# Molecular recognition between a nanobody and ClpS

A glutamine projects from a helix of the bacterial Clp protease adapter ClpS, offering an amide that can both donate and accept hydrogen bonds. Beside it lies a largely helical surface of methionines, valines and scattered polar groups, which is the site for the nanobody designed here.

Target sequence: MSTEVLEKRSTSTVRKPAPRYRVLLHNDDFNTMEYVVQTLMKAVAGMTQPQAVNIMMEAHTNGVALVITCALEPAEFYCETLKNHGLSSTIEPDE

Starting nanobody: DVQLVESGGGLVQPGGSLRLSCAASESISSIPLMAWYRQGPGEQRELVAVIIDEETTGYADSVKGRFTISRDNAKNMVYLLMSNLRPEDTAVYYCNRNPRGPWGQGTQVTVSS

Predicted complex (target, then binder):
């Protein structure tokens, strides 16, 4: 039986959640692809190897890839962590 | 260090298939990531596919669903199976693990309409 309906508590009059930011990884012409993958997995909690590979591929092929979307303070932390490991990263508002 | 020799290229019609091979001069079992790149006429070399160990792969959007990368560590081989080829896939294909080189001779794939 798969007729169970999970009701979501999505109805709300609350205006907006806190602004979100996108953490971006830019193309890397210097570091090895293995290093980029491993660094993403270490920097972002819960990131799997397949996710990190896809992010690395997008950055390489499209020039930039989305790493994660989160609140400003965590986004700044991720961006600085990536930069401290020699990767090219920026943040921008998620709009 | 590791010498990589690409082979298996050729002339095919659109919609055709080719399997590229990359033979390594020494064991690749300790090399976590292997990749295929390509360089079209007048273009920069671009990453096409990657494989970590024998299970995790990644592909450029332009080839996703048409190309399959695999590796055989026992034979020191990396493969790229290319299906449903298009004229824009025309390029010299290289295998490598280091985006800065060194690069082998590559193998030419020409898809002519």
């Amino acid at each position: 039986m798969s007729t169970e309906v999970l009701e979501k508590r999505s109805t709300s009059t609350v205006r907006k959640p806190a602004p979100r930011y996108r953490v971006l990884l830019h193309n890397d012409d210097f570091n090895t692809m293995e290093y980029v993958v491993q660094t993403l997995m270490k920097a972002v909690a819960g990131m799997t190897q397949p996710q990190a590979v896809n992010i690395m591929m997008e950055a390489h092929t499209n020039g930039v890839a989305l790493v994660i979307t989160c609140a400003l303070e965590p986004a700044e932390f991720y961006c600085e962590t990536l930069k401290n490991h020699g990767l090219s990263s920026t943040i921008e508002p998620d709009e | 260090d590791v010498q990589l020799v690409e082979s298996g290229g050729g002339l095919v019609q659109p919609g055709g298939s080719l399997r590229l091979s990359c033979a390594a001069s020494e064991s690749i079992s300790s090399i976590p990531l292997m990749a295929w790149y390509r360089q079209g006429p007048g273009e920069q070399r671009e990453l096409v596919a990657v494989i970590i160990d024998e299970e995790t792969t990644g592909y450029a959007d332009s080839v996703k669903g048409r190309f399959t990368i695999s590796r055989d560590n026992a034979k020191n081989m990396v493969y790229l199976l290319m299906s449903n080829l298009r004229p824009e896939d025309t390029a010299v294909y290289y295998c490598n693990r280091n985006p800065r080189g060194p690069w082998g001779q590559g193998t030419q794939v020409t898809v002519s309409s």

Structures and outcomes alike come from computer prediction, with no laboratory measurement behind them. Numbering is sequential along each chain and follows no antibody scheme. Each step makes one or more swaps in the binder and is compared with the baseline, the best design up to that point.

## The methionine patch and CDR2

In the starting model, binder L33, L47 and V50 together cover target M33, M56 and M57, while binder I52 and T56 of CDR2 reach the glutamine, target Q49.

The first swap is A35I, and the resulting complex is predicted to be looser than with the baseline. Binder A35 only grazes target M33, and with isoleucine there the nanobody cannot be placed reliably. The branched side chain may need more room than is available, though no dependable contacts confirm this. Alanine stays.

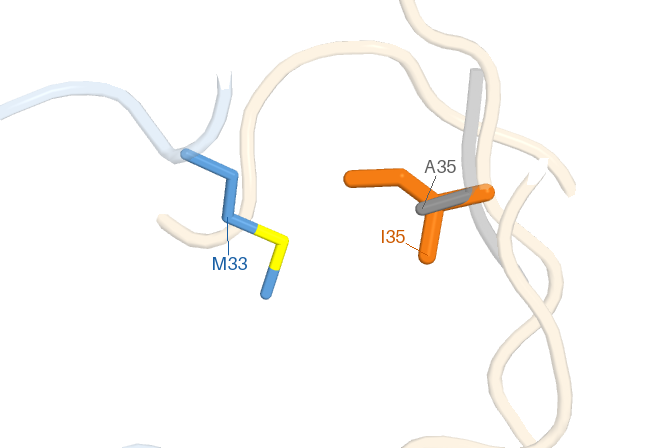
A35I beside target M33, with the old side chain in gray, the new one in orange and the target in blue. Dashes in these pictures mark polar contacts in a single prediction; the text goes by what most predictions agree on, which may be fewer bonds.

Modeling I52V suggests poorer binding to the target. Binder I52 rests against target V37, Q49 and V53, whereas valine, a carbon shorter, reaches only Q49. Binder V50 also loses target M33. Thinner hydrophobic coverage is the probable cost in this setting, and the swap is set aside.

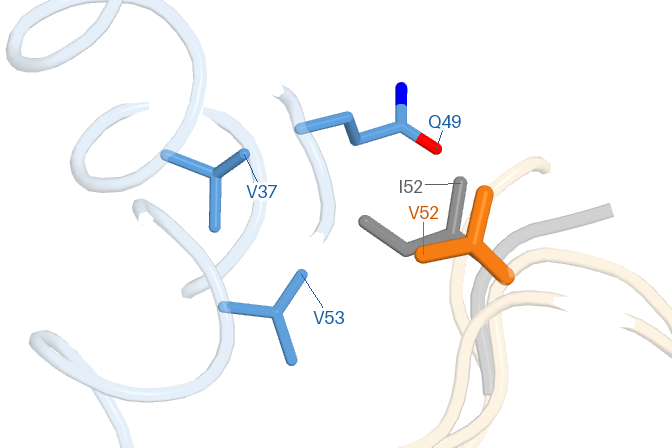
I52V with target V37, Q49 and V53.

The next step models T57V, which appears to leave binding unaffected. Binder T57 skims target V53 and N54, and the similarly shaped valine skims only V53. Its hydroxyl seems dispensable, and although binder I52 slips off target V37, no net penalty shows. The baseline stands.

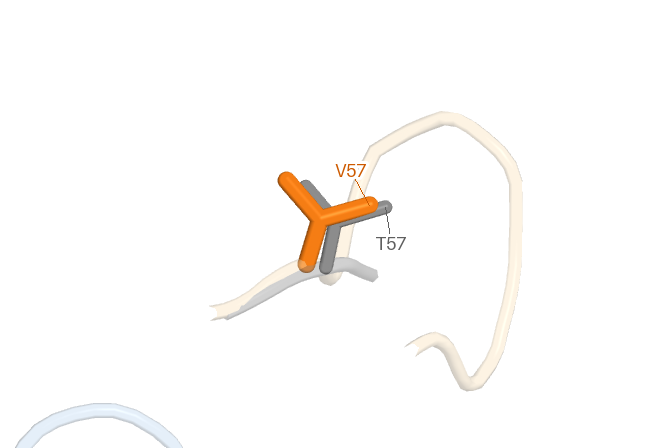
T57V, with no target residue near enough to draw.

With T56I and R100M together, the predicted complex seems about as tightly bound. Isoleucine keeps binder T56's packing against target Q49, P50 and V53 but cannot make its hydrogen bond to Q49. In CDR3, arginine lies against target F30, while methionine merely brushes target D29. Elsewhere, binder L33 gains a backbone hydrogen bond to target E34, and binder I52 loses target V37. Gains and losses may cancel, and neither swap is kept.

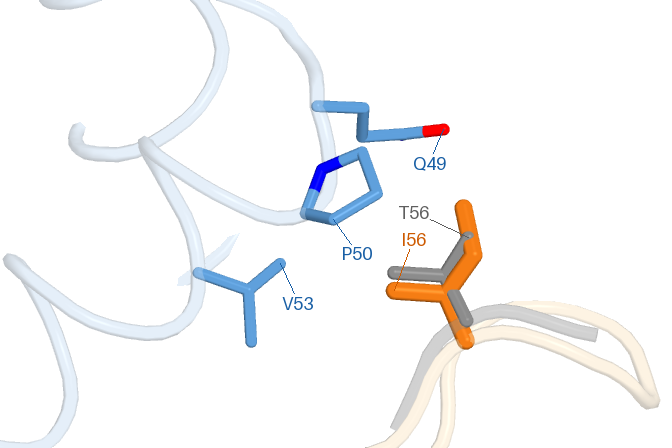
T56I with target Q49, P50 and V53.

## CDR1 and the helix around target E34

Pairing L33K with D53E is predicted to weaken binding greatly. In the baseline, binder L33 sits on target M33 and E34, and binder D53 has only slight contact with target Q49. The variant yields no trustworthy arrangement. Forcing a charge against the methionine is a plausible cause, but the swaps are not tested apart, and both are dropped.

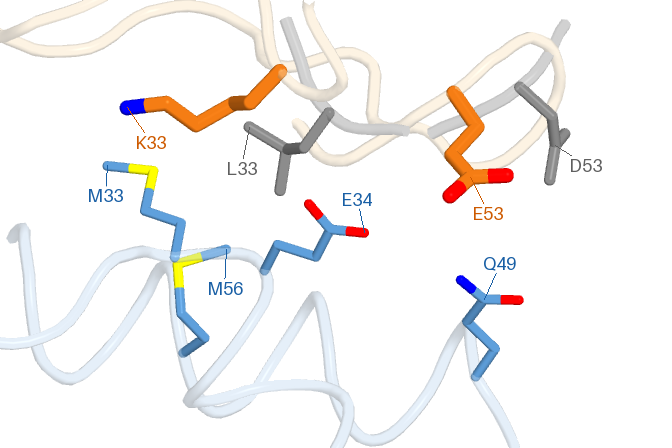
L33K and D53E with target M33, E34, Q49 and M56.

The complex formed by ClpS and the binder bearing P32Y and N98D is predicted to be far tighter than with the baseline. Binder P32 meets only target E34. Tyrosine extends across target E34, V37 and Q38 and hydrogen-bonds to Q49, as suits a broad ring with a polar tip. Binder position 98 has no persistent contact before or after.

Some packing is surrendered: binder L33 leaves target E34, binder I52 leaves target V37, and binder T56 leaves target P50. The contacts point toward the tyrosine, but this step alone cannot divide the credit. Both swaps enter the baseline.

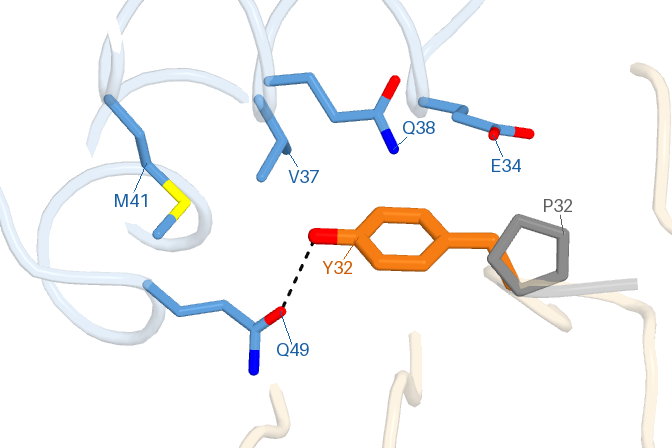
P32Y with target E34, V37, Q38, M41 and Q49.

Modeling Y32L on this new baseline suggests poorer binding. Leucine still touches target E34 and Q38 and adds a backbone hydrogen bond to E34, but it reaches neither V37 nor Q49. Since binder D98 is unchanged, the comparison shows that tyrosine itself contributes, probably through its reach and its hydroxyl. Tyrosine is retained.

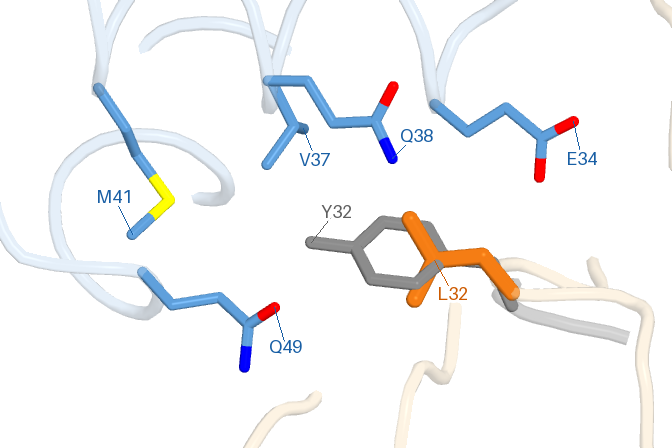
Y32L with target E34, V37, Q38, M41 and Q49.

## CDR2 along target Q49 and V53

The swap modeled next is I52H, and it appears to impair binding. Isoleucine lies against target Q49 and V53, while histidine leaves V53 to contact and hydrogen-bond with E34 and Q49. Binder D98 gains contact with target T32, but binder Y32 loses its bond to target Q49. The new polar contacts may simply displace a more useful one, and the swap is not kept.

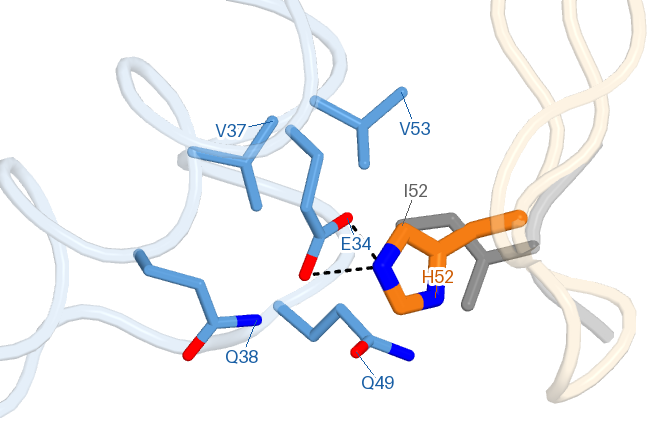
I52H with target E34, V37, Q38, Q49 and V53.

With G58L, the modeled complex seems much more loosely bound. Binder G58 lies just within reach of target V53 and M57. Leucine presses on target V53 and N54, yet binder V50 loses target M56 and binder T56 loses target V53. The added bulk probably props the surfaces apart, or the backbone may need glycine's flexibility. Glycine remains.

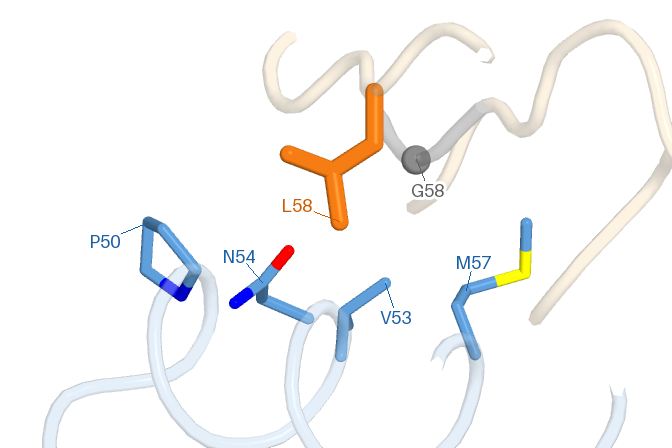
G58L with target P50, V53, N54 and M57.

I52V, now made in the binder carrying Y32 and D98, is predicted to strengthen binding, and it joins the baseline. Valine keeps target Q49 and gives up V53, so the contacts do not explain the gain. They do suggest why the earlier penalty fades: binder Y32 now covers target V37, which isoleucine has already left. A swap's value can reverse when its neighbors change.

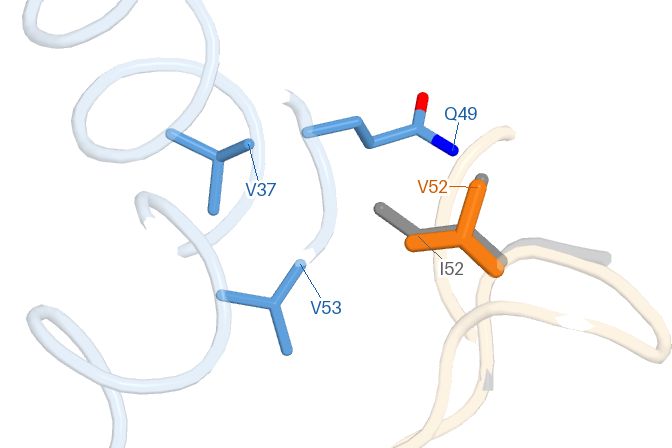
I52V beside target V37, Q49 and V53.

## Where CDR1 and CDR2 meet the glutamine

The complex with the binder bearing Y32D and D53Y is expected to be far looser than with the baseline. Aspartate abandons target V37, Q38 and Q49 and, despite a backbone hydrogen bond, sets a negative charge beside target E34. Tyrosine at binder position 53 touches target Q49 but lacks the hydrogen bond that binder D53 now makes there.

Binder V52 shifts from target Q49 to V53, while binder L33 and T56 regain target E34 and P50, respectively. Repulsion and lost bonds could both contribute, and neither swap is carried forward.

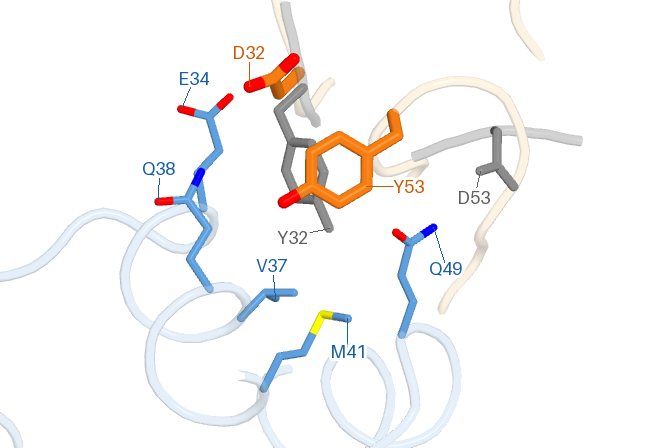
Y32D and D53Y with target E34, V37, Q38, M41 and Q49.

Modeling Y32L with D98G suggests much poorer binding. Leucine now holds only target E34, and binder D53 and T56 lose their hydrogen bonds to target Q49. Binder position 98 trades a faint contact with target T32 for one with M33. The loss is larger than for Y32L alone, hinting at a role for the aspartate, although the baselines also differ at binder position 52. Both swaps are discarded.

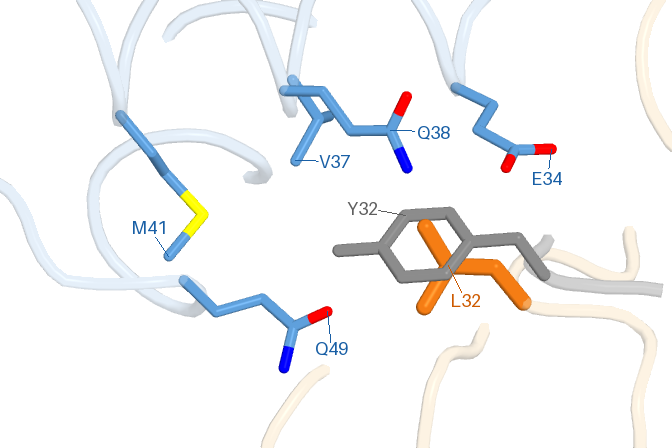
Y32L beside target E34, V37, Q38, M41 and Q49.

This step models T56V, which appears to impair binding. Valine replaces threonine's hydroxyl with a methyl, preserving contact with target Q49 and V53 but removing the hydrogen bond to Q49. It adds target P50, and binder V52 gains target V53, yet that packing apparently fails to repay the bond. The earlier T56I shows no net cost, but has a partner swap and a different baseline. Threonine stays.

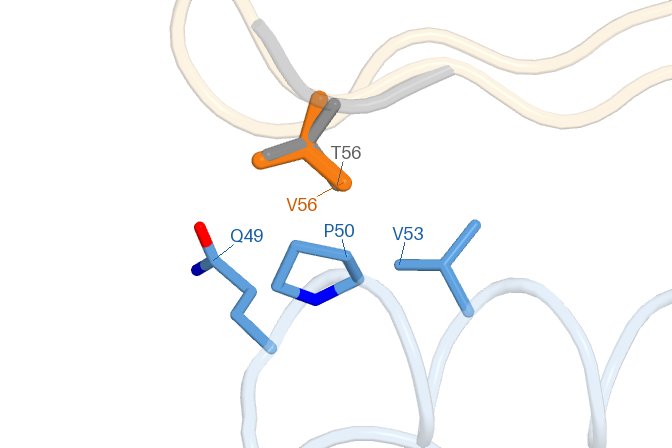
T56V with target Q49, P50 and V53.

With V52Q, the predicted complex seems far more loosely bound. Glutamine keeps valine's contact with target Q49 and adds a hydrogen bond, but binder D53 and T56 lose theirs, and binder V50 leaves target M56. As with histidine, a polar side chain here seems to compete with its neighbors for the same amide. Valine is retained.

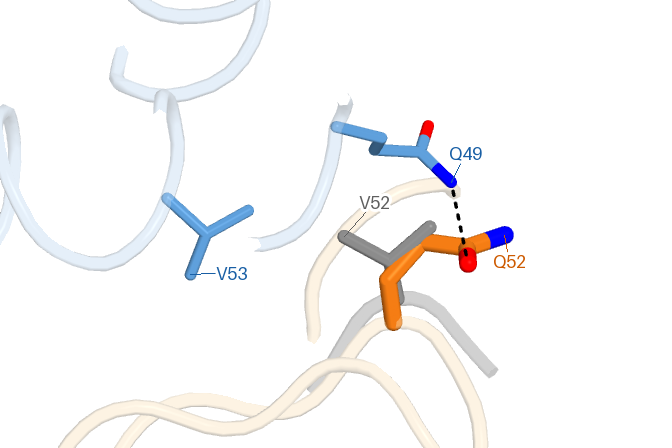
V52Q with target Q49 and V53.

## CDR3 beside target T32

R100K is predicted to strengthen binding and becomes part of the baseline. Arginine only brushes target D29, F30 and T32, and lysine has no lasting contact at all. Binder D98, however, now settles against target T32 and M33 and hydrogen-bonds to the M33 backbone. The benefit is probably indirect: losing the bulky guanidinium may let CDR3 seat more closely. It comes even though binder L47, V50 and V52 lose target M33, M56 and Q49, respectively.

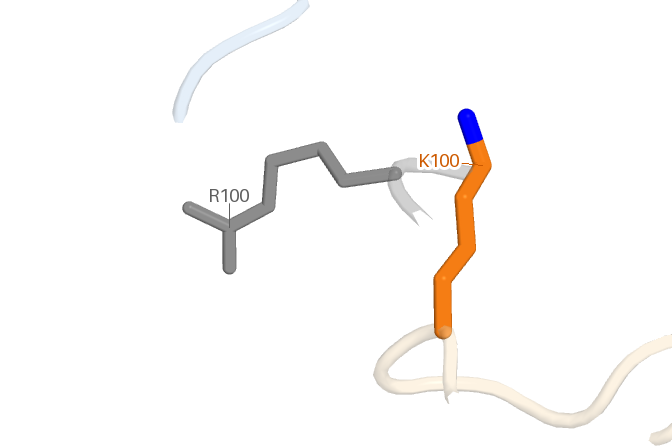
R100K, with the old binder laid onto the new pose and no target residue near enough to draw.

## The margins of CDR2

The complex with the binder bearing T56W and T57V is predicted to be looser than with the baseline. Tryptophan lies on target Q49 and P50, forfeiting threonine's contact with V53 and its bond to Q49. Binder D53 also loses its bond to that glutamine, while binder V52 gains target V53. Binder position 57 stays marginal, near target V53 and N54. Because T57V alone is neutral on an earlier baseline, tryptophan is the likelier cause. Neither is kept.

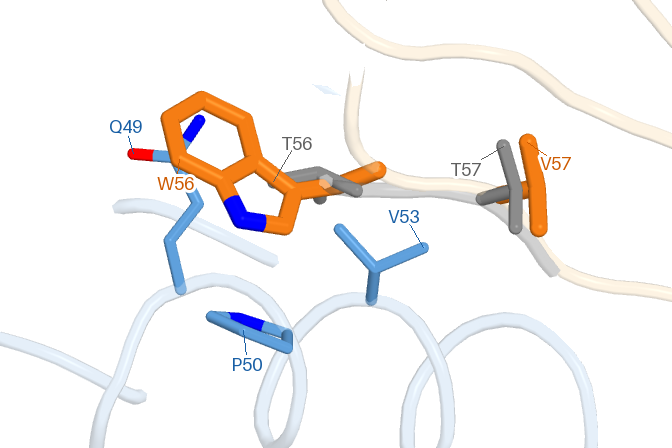
T56W and T57V with target Q49, P50 and V53.

Modeling Y59N suggests essentially unchanged binding. Tyrosine and asparagine each make only glancing contact with target M57, so the ring seems to add little here. The baseline is unaltered.

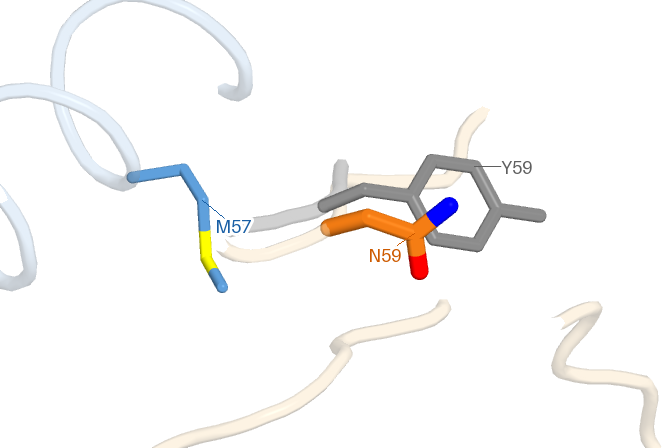
Y59N with target M57.

The swap modeled here is E54D, and it appears to leave binding about the same. Glutamate has no persistent target contact, whereas aspartate hydrogen-bonds to target Q49. Binder V52 regains that glutamine, but binder D53 and T56 lose their bonds to it, and T56 shifts its packing from target Q49 to P50. This looks like an even exchange, and the swap is not adopted.

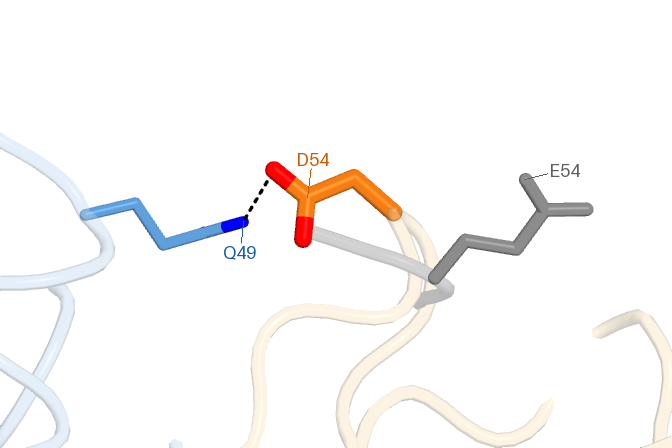
E54D with target Q49, the old binder laid onto the new pose.

## What ClpS asks of a binder

The best design carries P32Y, I52V, N98D and R100K. Its interface is modeled with confidence, and it is predicted to bind far better than the starting nanobody.

Final sequence: DVQLVESGGGLVQPGGSLRLSCAASESISSIYLMAWYRQGPGEQRELVAVIVDEETTGYADSVKGRFTISRDNAKNMVYLLMSNLRPEDTAVYYCNRDPKGPWGQGTQVTVSS

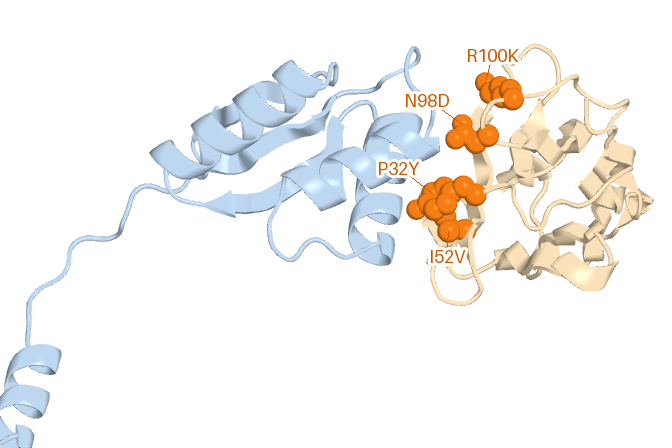
The whole final complex, with ClpS in pale blue, the binder in pale orange and the side chains that differ from the start as orange spheres.

The predictions favor a binder that surrounds target Q49 with compatible hydrogen bonds, supplied here by binder Y32, D53 and T56. Binder position 32 does best with a long, polar-tipped aromatic that also lies against target E34, and position 56 with a small hydroxyl-bearing side chain. Once Y32 and D98 are present, binder position 52 prefers to be compact and nonpolar.

Nonpolar side chains cover the methionines, with binder L33 on target M33, binder V50 on target M57, and binder L47 on target M57 and H60. In CDR3, binder D98 hydrogen-bonds to the backbone of target M33 and E34, binder P99 rests on target T32, and lysine is favored over arginine at binder position 100. Framework A60 and D61 meet target T61 and N62.

The predictions disfavor added bulk at binder positions 35 and 58 and polar competitors at 52. Paired swaps also caution against an acid at binder position 32, a charge at 33 and tryptophan at 56, while 54, 57 and 59 tolerate the single swaps tried. At this site, a new contact is best judged by what it does to those already around it.